# Fitting a nanobody to a plant WD40 domain

The nanobody in this study covered a patch of strands and loops on an anaphase-promoting complex subunit 4 WD40 domain-containing protein from rosids. The surface mixed hydrophobic side chains with basic ones and exposed backbone.

Target sequence: MIVPKMSPPKAGHGWDVESVDWHPTKALLVSGGKDSLIKLWDAKSGRELCSIHGHKNVVLCVKWNQNGNWVLTASKDQIIKLYDIRAMKELQSFRGHQKDVTC

Starting nanobody: QVKLQESGGGLVQPGGSLRLSCASSVPISNFIRMGWYRQAPGKQRELVAGIIIADLTDYADSVKGRFTISRDDAKNTVFLQMNSLTTEDTAVYYCNARQGFSSPDPAYWGQGTQVTVSS

Structure prediction before any mutation:
Amino acid sequence: MIVPKMSPPKAGHGWDVESVDWHPTKALLVSGGKDSLIKLWDAKSGRELCSIHGHKNVVLCVKWNQNGNWVLTASKDQIIKLYDIRAMKELQSFRGHQKDVTC
Amino acid sequence: QVKLQESGGGLVQPGGSLRLSCASSVPISNFIRMGWYRQAPGKQRELVAGIIIADLTDYADSVKGRFTISRDDAKNTVFLQMNSLTTEDTAVYYCNARQGFSSPDPAYWGQGTQVTVSS
């Protein structure tokens, strides 16, 4: 199975992509953008797998944990969220200071 | 319209193996996640194993290393290979499928198949 690891997909967010991250072991990408959506992608086909409507403002950062079971997201809505992707659910929400978040 | 049909349950001795199948009336690529749950008498239904597209898998701690979930998109079927069975694995096993991450996205359930592990 050959997975291109060069460019993140941009089609689902248009030109609004703020953050992308590759899954550590699977052909899977997560992205976040100015449309406030978090998206999962099949890296082999480039197909959008699902959208997560978890934030009310720009998603500034998305990142897999080291084992690839969880995604951390941060947004201009001043909320950081933790998602369990295997279980397809939000685990926690935190209110934070979003202007200090860098990706 | 979406129908999930389990098969492969039955009576087995401790240490034995069974393979459960869940056939879908629609392409399983329509579902972001499929999985198996089980319910023993007097207990709550619990997750056994789940699989999403891109083959990311999740297992209950009690079955790790003994059970393997897999999918065959050409056959529209999800499987649960169960090895090294014990009496604690006795339960009705249910197939589950979900189309999306956020509630109230539809969830579909099969009718269940009985697995009984006894001497």

Every structure and outcome here came from computer prediction, not from measurement. Numbering is sequential along each chain and follows no antibody scheme. Each mutant was built on, and compared with, the best design so far, called the incumbent. All mutations were in the nanobody's binding loops, CDR1 to CDR3.

## 1. L56N, T57E and F101K

In CDR2, Leu56 lay against target Arg86, which Thr57 only grazed. Phe101 in CDR3 nestled among target Ile52, Tyr83, Ile85, Met88 and Lys89.

The mutant was expected to be a much weaker binder, and no reliable pose emerged. Placing a charged lysine in that largely hydrophobic cluster was a plausible cause, though the CDR2 mutations may have contributed.

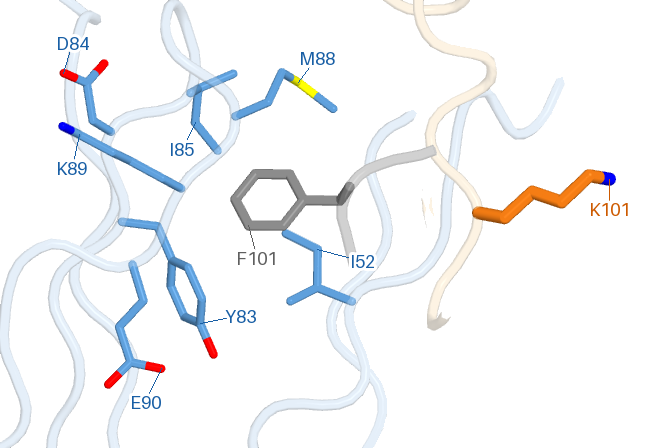
F101K laid onto the earlier pose near target Ile52, Tyr83 and Met88, with the old side chain gray, the new one orange and target residues blue. Only one of the repeated predictions is pictured each time, with dashes for its possible hydrogen bonds; some don't hold up in repeat predictions, and the text doesn't count them.

## 2. D55N and F101Q

Asp55 in CDR2 brushed target Lys26, while Phe101 filled the hydrophobic cluster.

Much weaker binding was predicted, with no dependable placement on the target. Glutamine is neutral but polar, and it probably could not replace the ring's broad nonpolar face. Losing the charge of Asp55 may also have mattered.

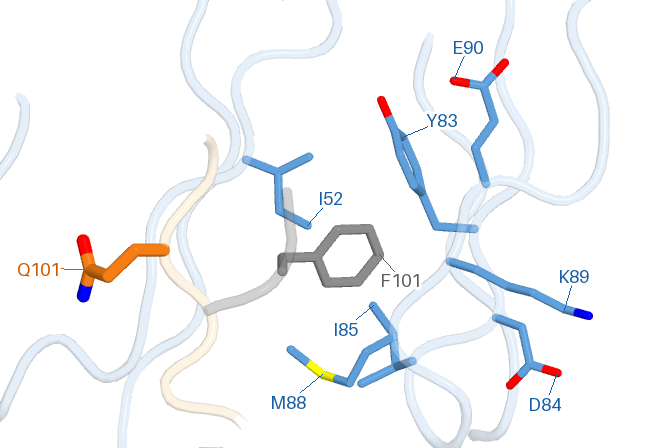
F101Q laid onto the earlier pose, beside target Ile52, Tyr83, Ile85 and Met88.

## 3. I32T, R33L and T57I

In CDR1, Ile32 rested on target Leu49 and Met88. Arg33 also touched Met88 and hydrogen-bonded to the backbone of target Arg86, the residue Thr57 skimmed.

This combination was expected to bind far more weakly, and its pose was uncertain. Leucine's side chain cannot donate a hydrogen bond and threonine offers less nonpolar surface, so CDR1 may have lost two holds at once.

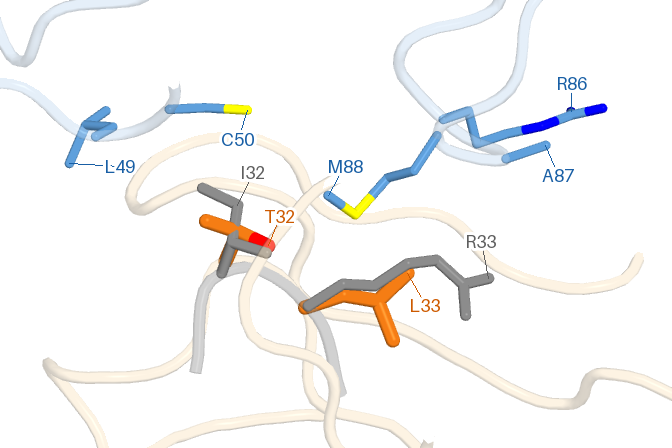
I32T and R33L near target Leu49, Arg86 and Met88.

## 4. I52M, L56F, D58Y and F101Y

The nanobody's Ile52, in CDR2, lightly touched target Ile85, Arg86 and Met88. Leu56 and Asp58 both pressed on Arg86, with Asp58 forming a salt bridge. Phe101 occupied its cluster.

The prediction was for a much weaker binder without a trustworthy pose. Tyr58 could not supply the salt bridge, and the added bulk may have crowded Arg86. Whether Tyr101 would be tolerated alone remained unknown.

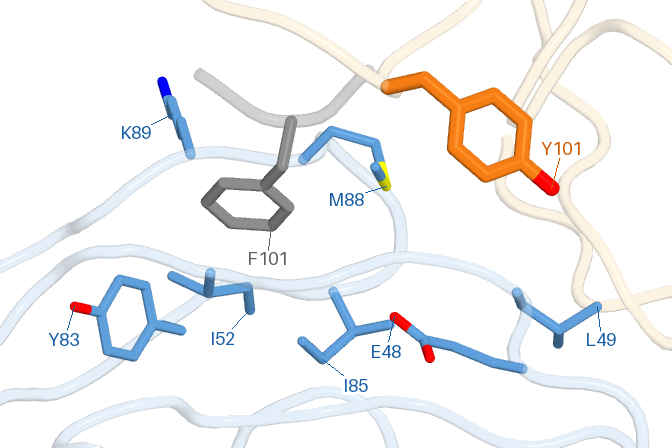
F101Y laid onto the earlier pose, among target Ile52, Tyr83, Ile85 and Met88.

## 5. L56V and D58E

Both original residues leaned on target Arg86, Leu56 through nonpolar contact and Asp58 through its charge as well.

Although conservative, the pair was expected to weaken binding greatly, and the complex could not be modelled with confidence. Valine is shorter than leucine and glutamate longer than aspartate, which suggested that reach mattered here as well as chemical class.

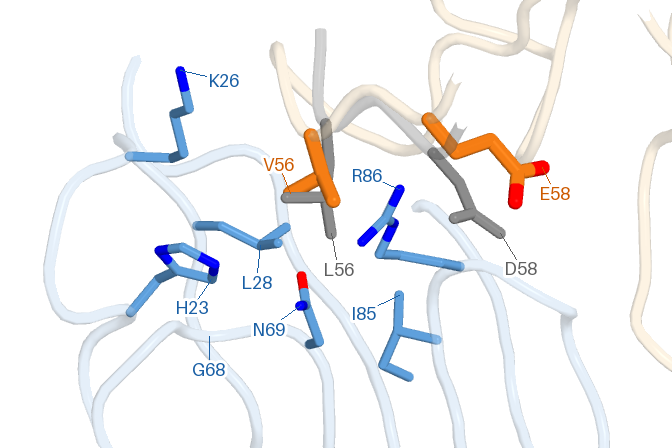
L56V and D58E near target Lys26, Leu28 and Arg86.

## 6. N30R, I32L, I53T and A107D

Asn30 in CDR1 and Ala107 in CDR3 had no lasting contact with the target. Ile32 touched target Leu49 and Met88, and Ile53 in CDR2 also met Leu49.

Predicted binding was essentially unchanged, so the incumbent stayed. Leu32 traded Leu49 for target Cys50, Thr53 kept Leu49, and Arg30 and Asp107 remained unengaged. Elsewhere, Asp55 formed a salt bridge with target Lys44, Leu56 reached target Leu28, and Arg98 met Met88. These extra contacts brought no evident net benefit.

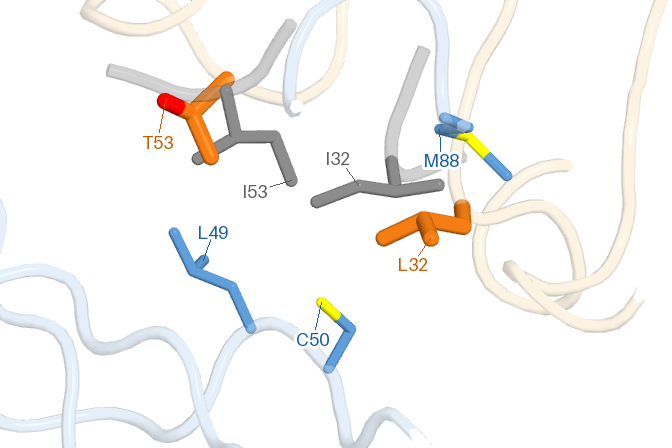
I32L and I53T beside target Leu49, Cys50 and Met88.

## 7. I32L, R33N, D58A and F101L

These mutations replaced Ile32 on target Leu49 and Met88, Arg33 and Asp58 with their polar links to target Arg86, and Phe101 in the cluster.

A far weaker binder was expected, and no convincing pose was found. Leu32 had been tolerated in the previous mutant, so suspicion fell on the other three, each of which shortened or shrank an interface side chain.

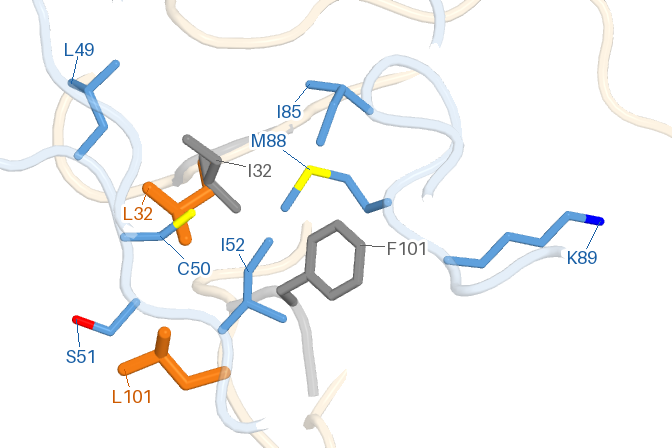
F101L and I32L laid onto the earlier pose, near target Leu49, Ile52, Ile85 and Met88.

## 8. D55G and F101W

Asp55 had only marginal contact with target Lys26, whereas Phe101 touched target Ile52, Tyr83, Ile85, Met88 and Lys89.

The mutant was expected to be a stronger binder and became the incumbent, carrying both mutations forward. Trp101 met the same residues as phenylalanine, and Gly55 still grazed Lys26. The larger indole ring may have filled the cluster better, but glycine could also have eased the shape of CDR2.

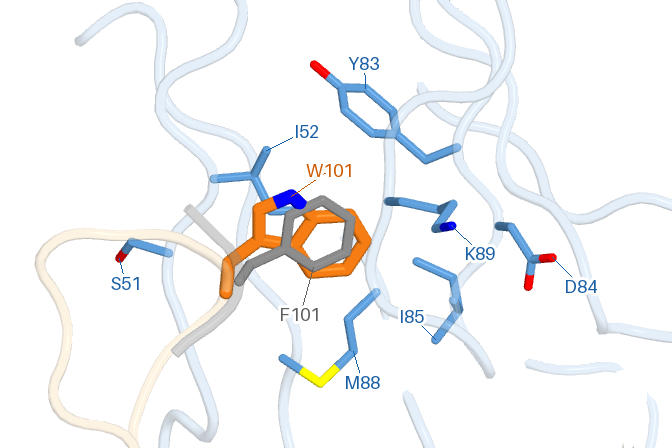
F101W among target Ile52, Tyr83, Ile85, Met88 and Lys89.

## 9. N30K, I32T, R33H and D58S

In the new incumbent, Asn30 made no steady contact and Ile32 lay on target Leu49, Cys50 and Met88. Arg33 bonded to the backbone of target Arg86, while Asp58 rested against that residue.

Binding was predicted to be far weaker, with the pose unresolved. Histidine probably lacked the reach for the backbone bond, and Thr32 and Ser58 may have thinned the packing.

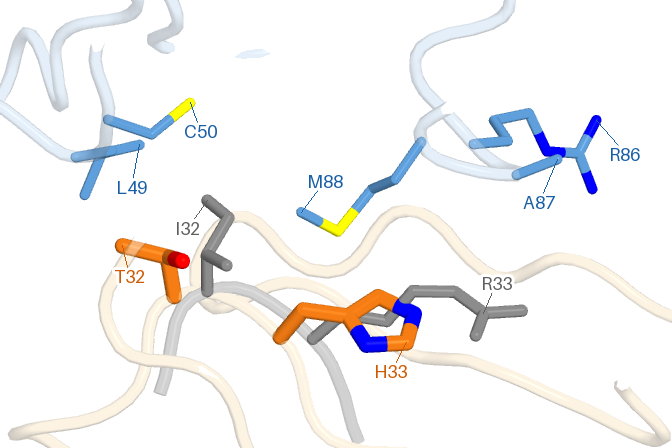
I32T and R33H near target Leu49, Cys50, Arg86 and Met88.

## 10. N30D, I32L, G55N and D58G

Asn30 was unengaged and Gly55 skimmed target Lys26. Ile32 covered target Leu49, Cys50 and Met88, and Asp58 touched target Arg86.

This mutant too was expected to bind much more weakly and had no credible pose. Removing the side chain at position 58 was one likely cause, since every replacement of Asp58 so far had accompanied a lost pose.

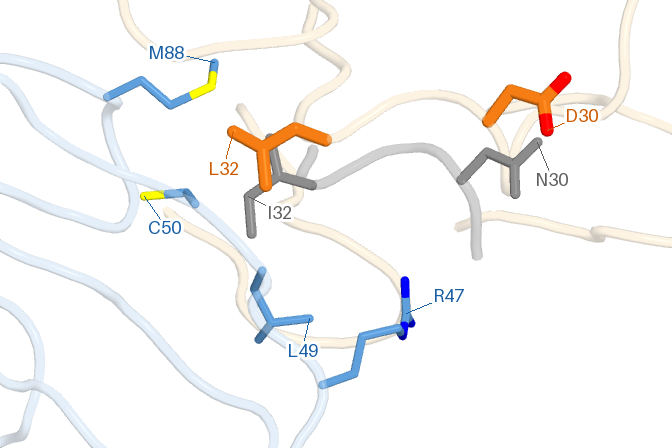
I32L and N30D near target Arg47, Leu49, Cys50 and Met88.

## 11. I32L, I52L and P104S

Ile32 sat on target Leu49, Cys50 and Met88. The nanobody's Ile52 only brushed target Leu28, Ile85, Arg86 and Met88, and Pro104 in CDR3 had no steady partner.

Stronger binding was predicted, and all three mutations passed into a new incumbent. Leu52 settled against Ile85 and Arg86, Leu32 kept Cys50 and Met88, and Trp101 gained Cys50. Ser104 stayed unengaged. Leucine branches farther from the backbone than isoleucine, which may have allowed a closer fit, though no mutation was isolated.

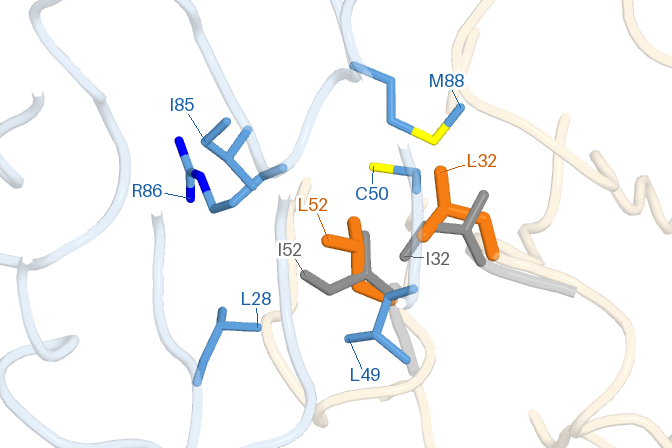
I32L and I52L beside target Cys50, Ile85, Arg86 and Met88.

## 12. R33S, A54G, T57S and R98Y

Arg33 hydrogen-bonded to target Arg86, as Thr57 now did through its own backbone. Ala54 in CDR2 touched target Leu28, and both Arg33 and CDR3's Arg98 lay on target Met88.

The expectation was a much weaker binder, again lacking a reliable pose. Serine was probably too short at position 33, glycine removed the methyl group facing Leu28, and tyrosine may have fitted poorly beside Met88.

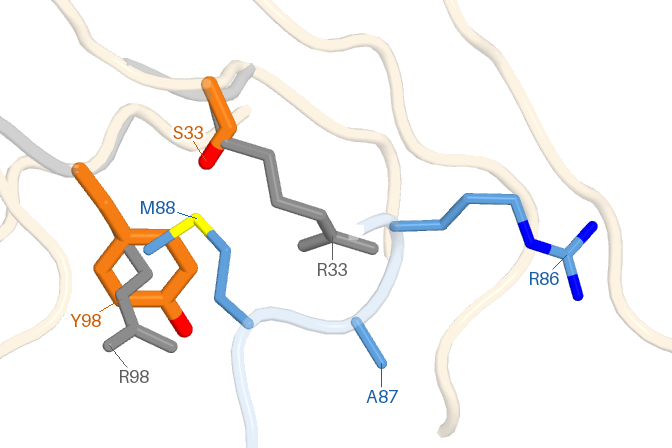
R33S and R98Y laid onto the earlier pose, near target Arg86, Ala87 and Met88.

## 13. S29T, R33K, A54V and S102E

The backbone of Ser29 in CDR1 bonded to target Arg47. Arg33 held the backbone of target Arg86 and lay on Met88, Ala54 touched target Leu28, and Ser102 in CDR3 had no regular contact.

This mutant was expected to be a stronger binder and took over as incumbent with all four mutations. Thr29, Lys33 and Val54 kept their predecessors' contacts, while Glu102 hydrogen-bonded to both the backbone and side chain of target His53. Those bonds, perhaps with fuller packing by valine, may have outweighed the loss of Asp58's salt bridge to Arg86, which the previous incumbent had shown.

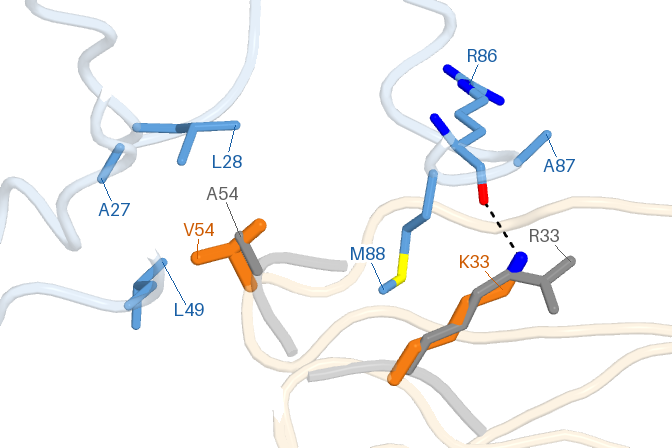
R33K and A54V near target Leu28, Arg86 and Met88.

## 14. K33R, W101F and E102W

Lys33 bonded to target Arg86 and touched Met88. Trp101 spanned the cluster and target Cys50, and Glu102 held target His53.

Predicted binding fell steeply. Arg33 kept Met88 but lost the backbone bond, and Phe101 lost Cys50 and target Ile85. Trp102 lay on target Ile52 and Tyr83 without bonding to His53. Moving the large ring one position along apparently could not make up for these losses.

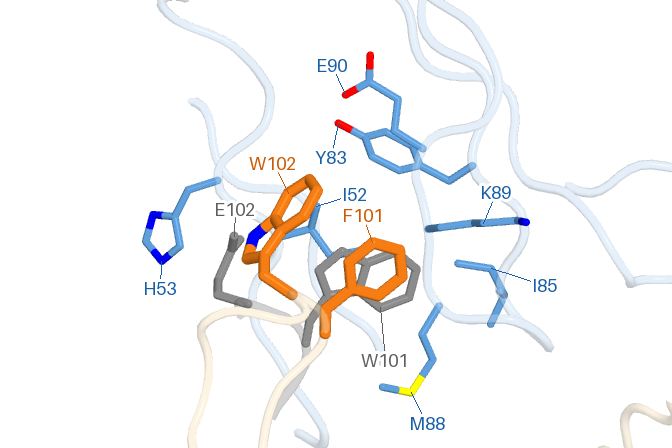
W101F and E102W near target Ile52, His53, Tyr83 and Ile85.

## 15. K33R and V54A

This pair restored two starting residues, replacing Lys33 at target Arg86 and Met88, and Val54 at target Leu28.

The mutant was expected to be a weaker binder. Arg33 and Ala54 kept the same partners, so the contacts did not explain the decline. The comparison implied that Lys33, Val54 or both had been helping, possibly through a snugger fit.

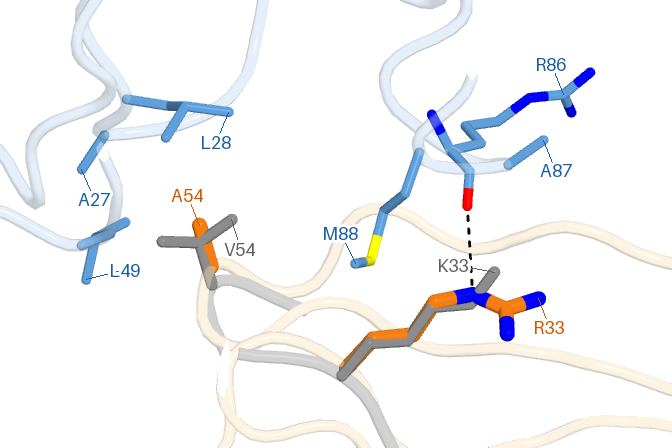
K33R and V54A near target Leu28, Arg86 and Met88.

## 16. L32M, K33I and T57D

Leu32 rested on target Cys50 and Met88. Lys33 also touched Met88, and both it and the backbone of Thr57 hydrogen-bonded to target Arg86.

Much weaker binding was expected. Met32 kept its partners, but Ile33 retained only Met88 and Asp57 lost steady contact. Glu102 also lost a bond to target His53, while Val54 gained contact with target Asp42. Losing both hydrogen bonds to Arg86 was the likeliest explanation.

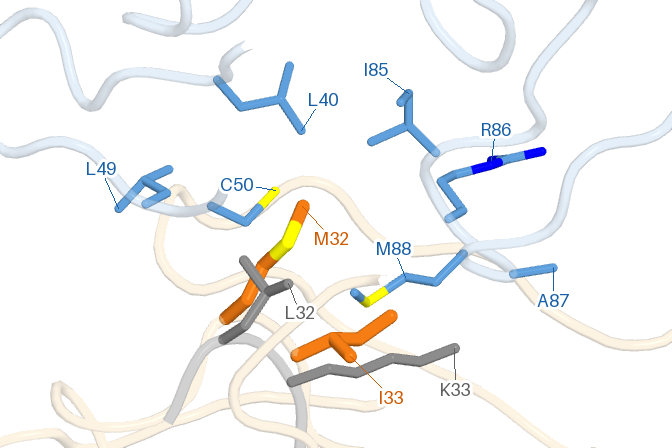
L32M and K33I beside target Cys50, Arg86 and Met88.

## What the target wanted

The best design was mutant 13, which carried S29T, I32L, R33K, I52L, A54V, D55G, F101W, S102E and P104S. It had a confidently modelled interface and was expected to be a much stronger binder than the starting nanobody.

Final nanobody: QVKLQESGGGLVQPGGSLRLSCASSVPITNFLKMGWYRQAPGKQRELVAGILIVGLTDYADSVKGRFTISRDDAKNTVFLQMNSLTTEDTAVYYCNARQGWESSDPAYWGQGTQVTVSS

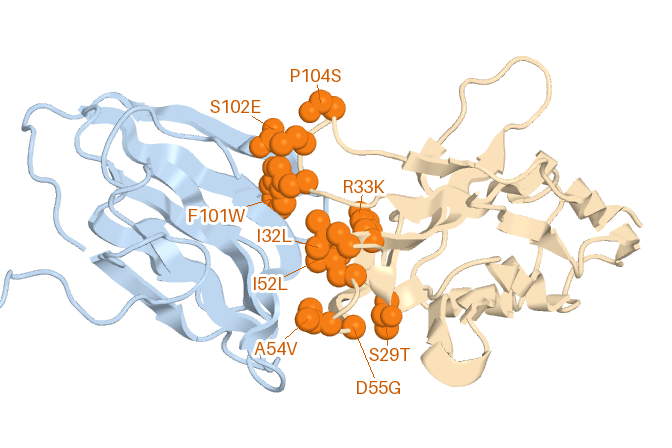
The final complex, with the target pale blue, the nanobody pale orange and side chains that differ from the start as orange spheres.

The predictions favored a large aromatic side chain at nanobody position 101, with tryptophan covering target Cys50, Ile52, Tyr83, Ile85, Met88 and Lys89. Beside it, glutamate at 102 supplied hydrogen bonds to target His53. Position 33 suited a long hydrogen-bond donor, lysine or arginine, able to lie on target Met88 and reach the backbone of Arg86.

Around target Arg86, the favored nanobody residues were Leu52, Leu56, Thr57 and Asp58, the last retained even without its salt bridge. Aliphatic side chains at 32, 53 and 54 covered target Cys50, Leu49 and Leu28 respectively. Arg98 added packing on Met88, and the backbone of Thr29 held target Arg47.

The predictions disfavored polar or smaller residues at 101, short or nonpolar ones at 33, and replacements for Leu56, Thr57 or Asp58. Because mutations always came in groups, these preferences were inferred from patterns across mutants rather than from single changes.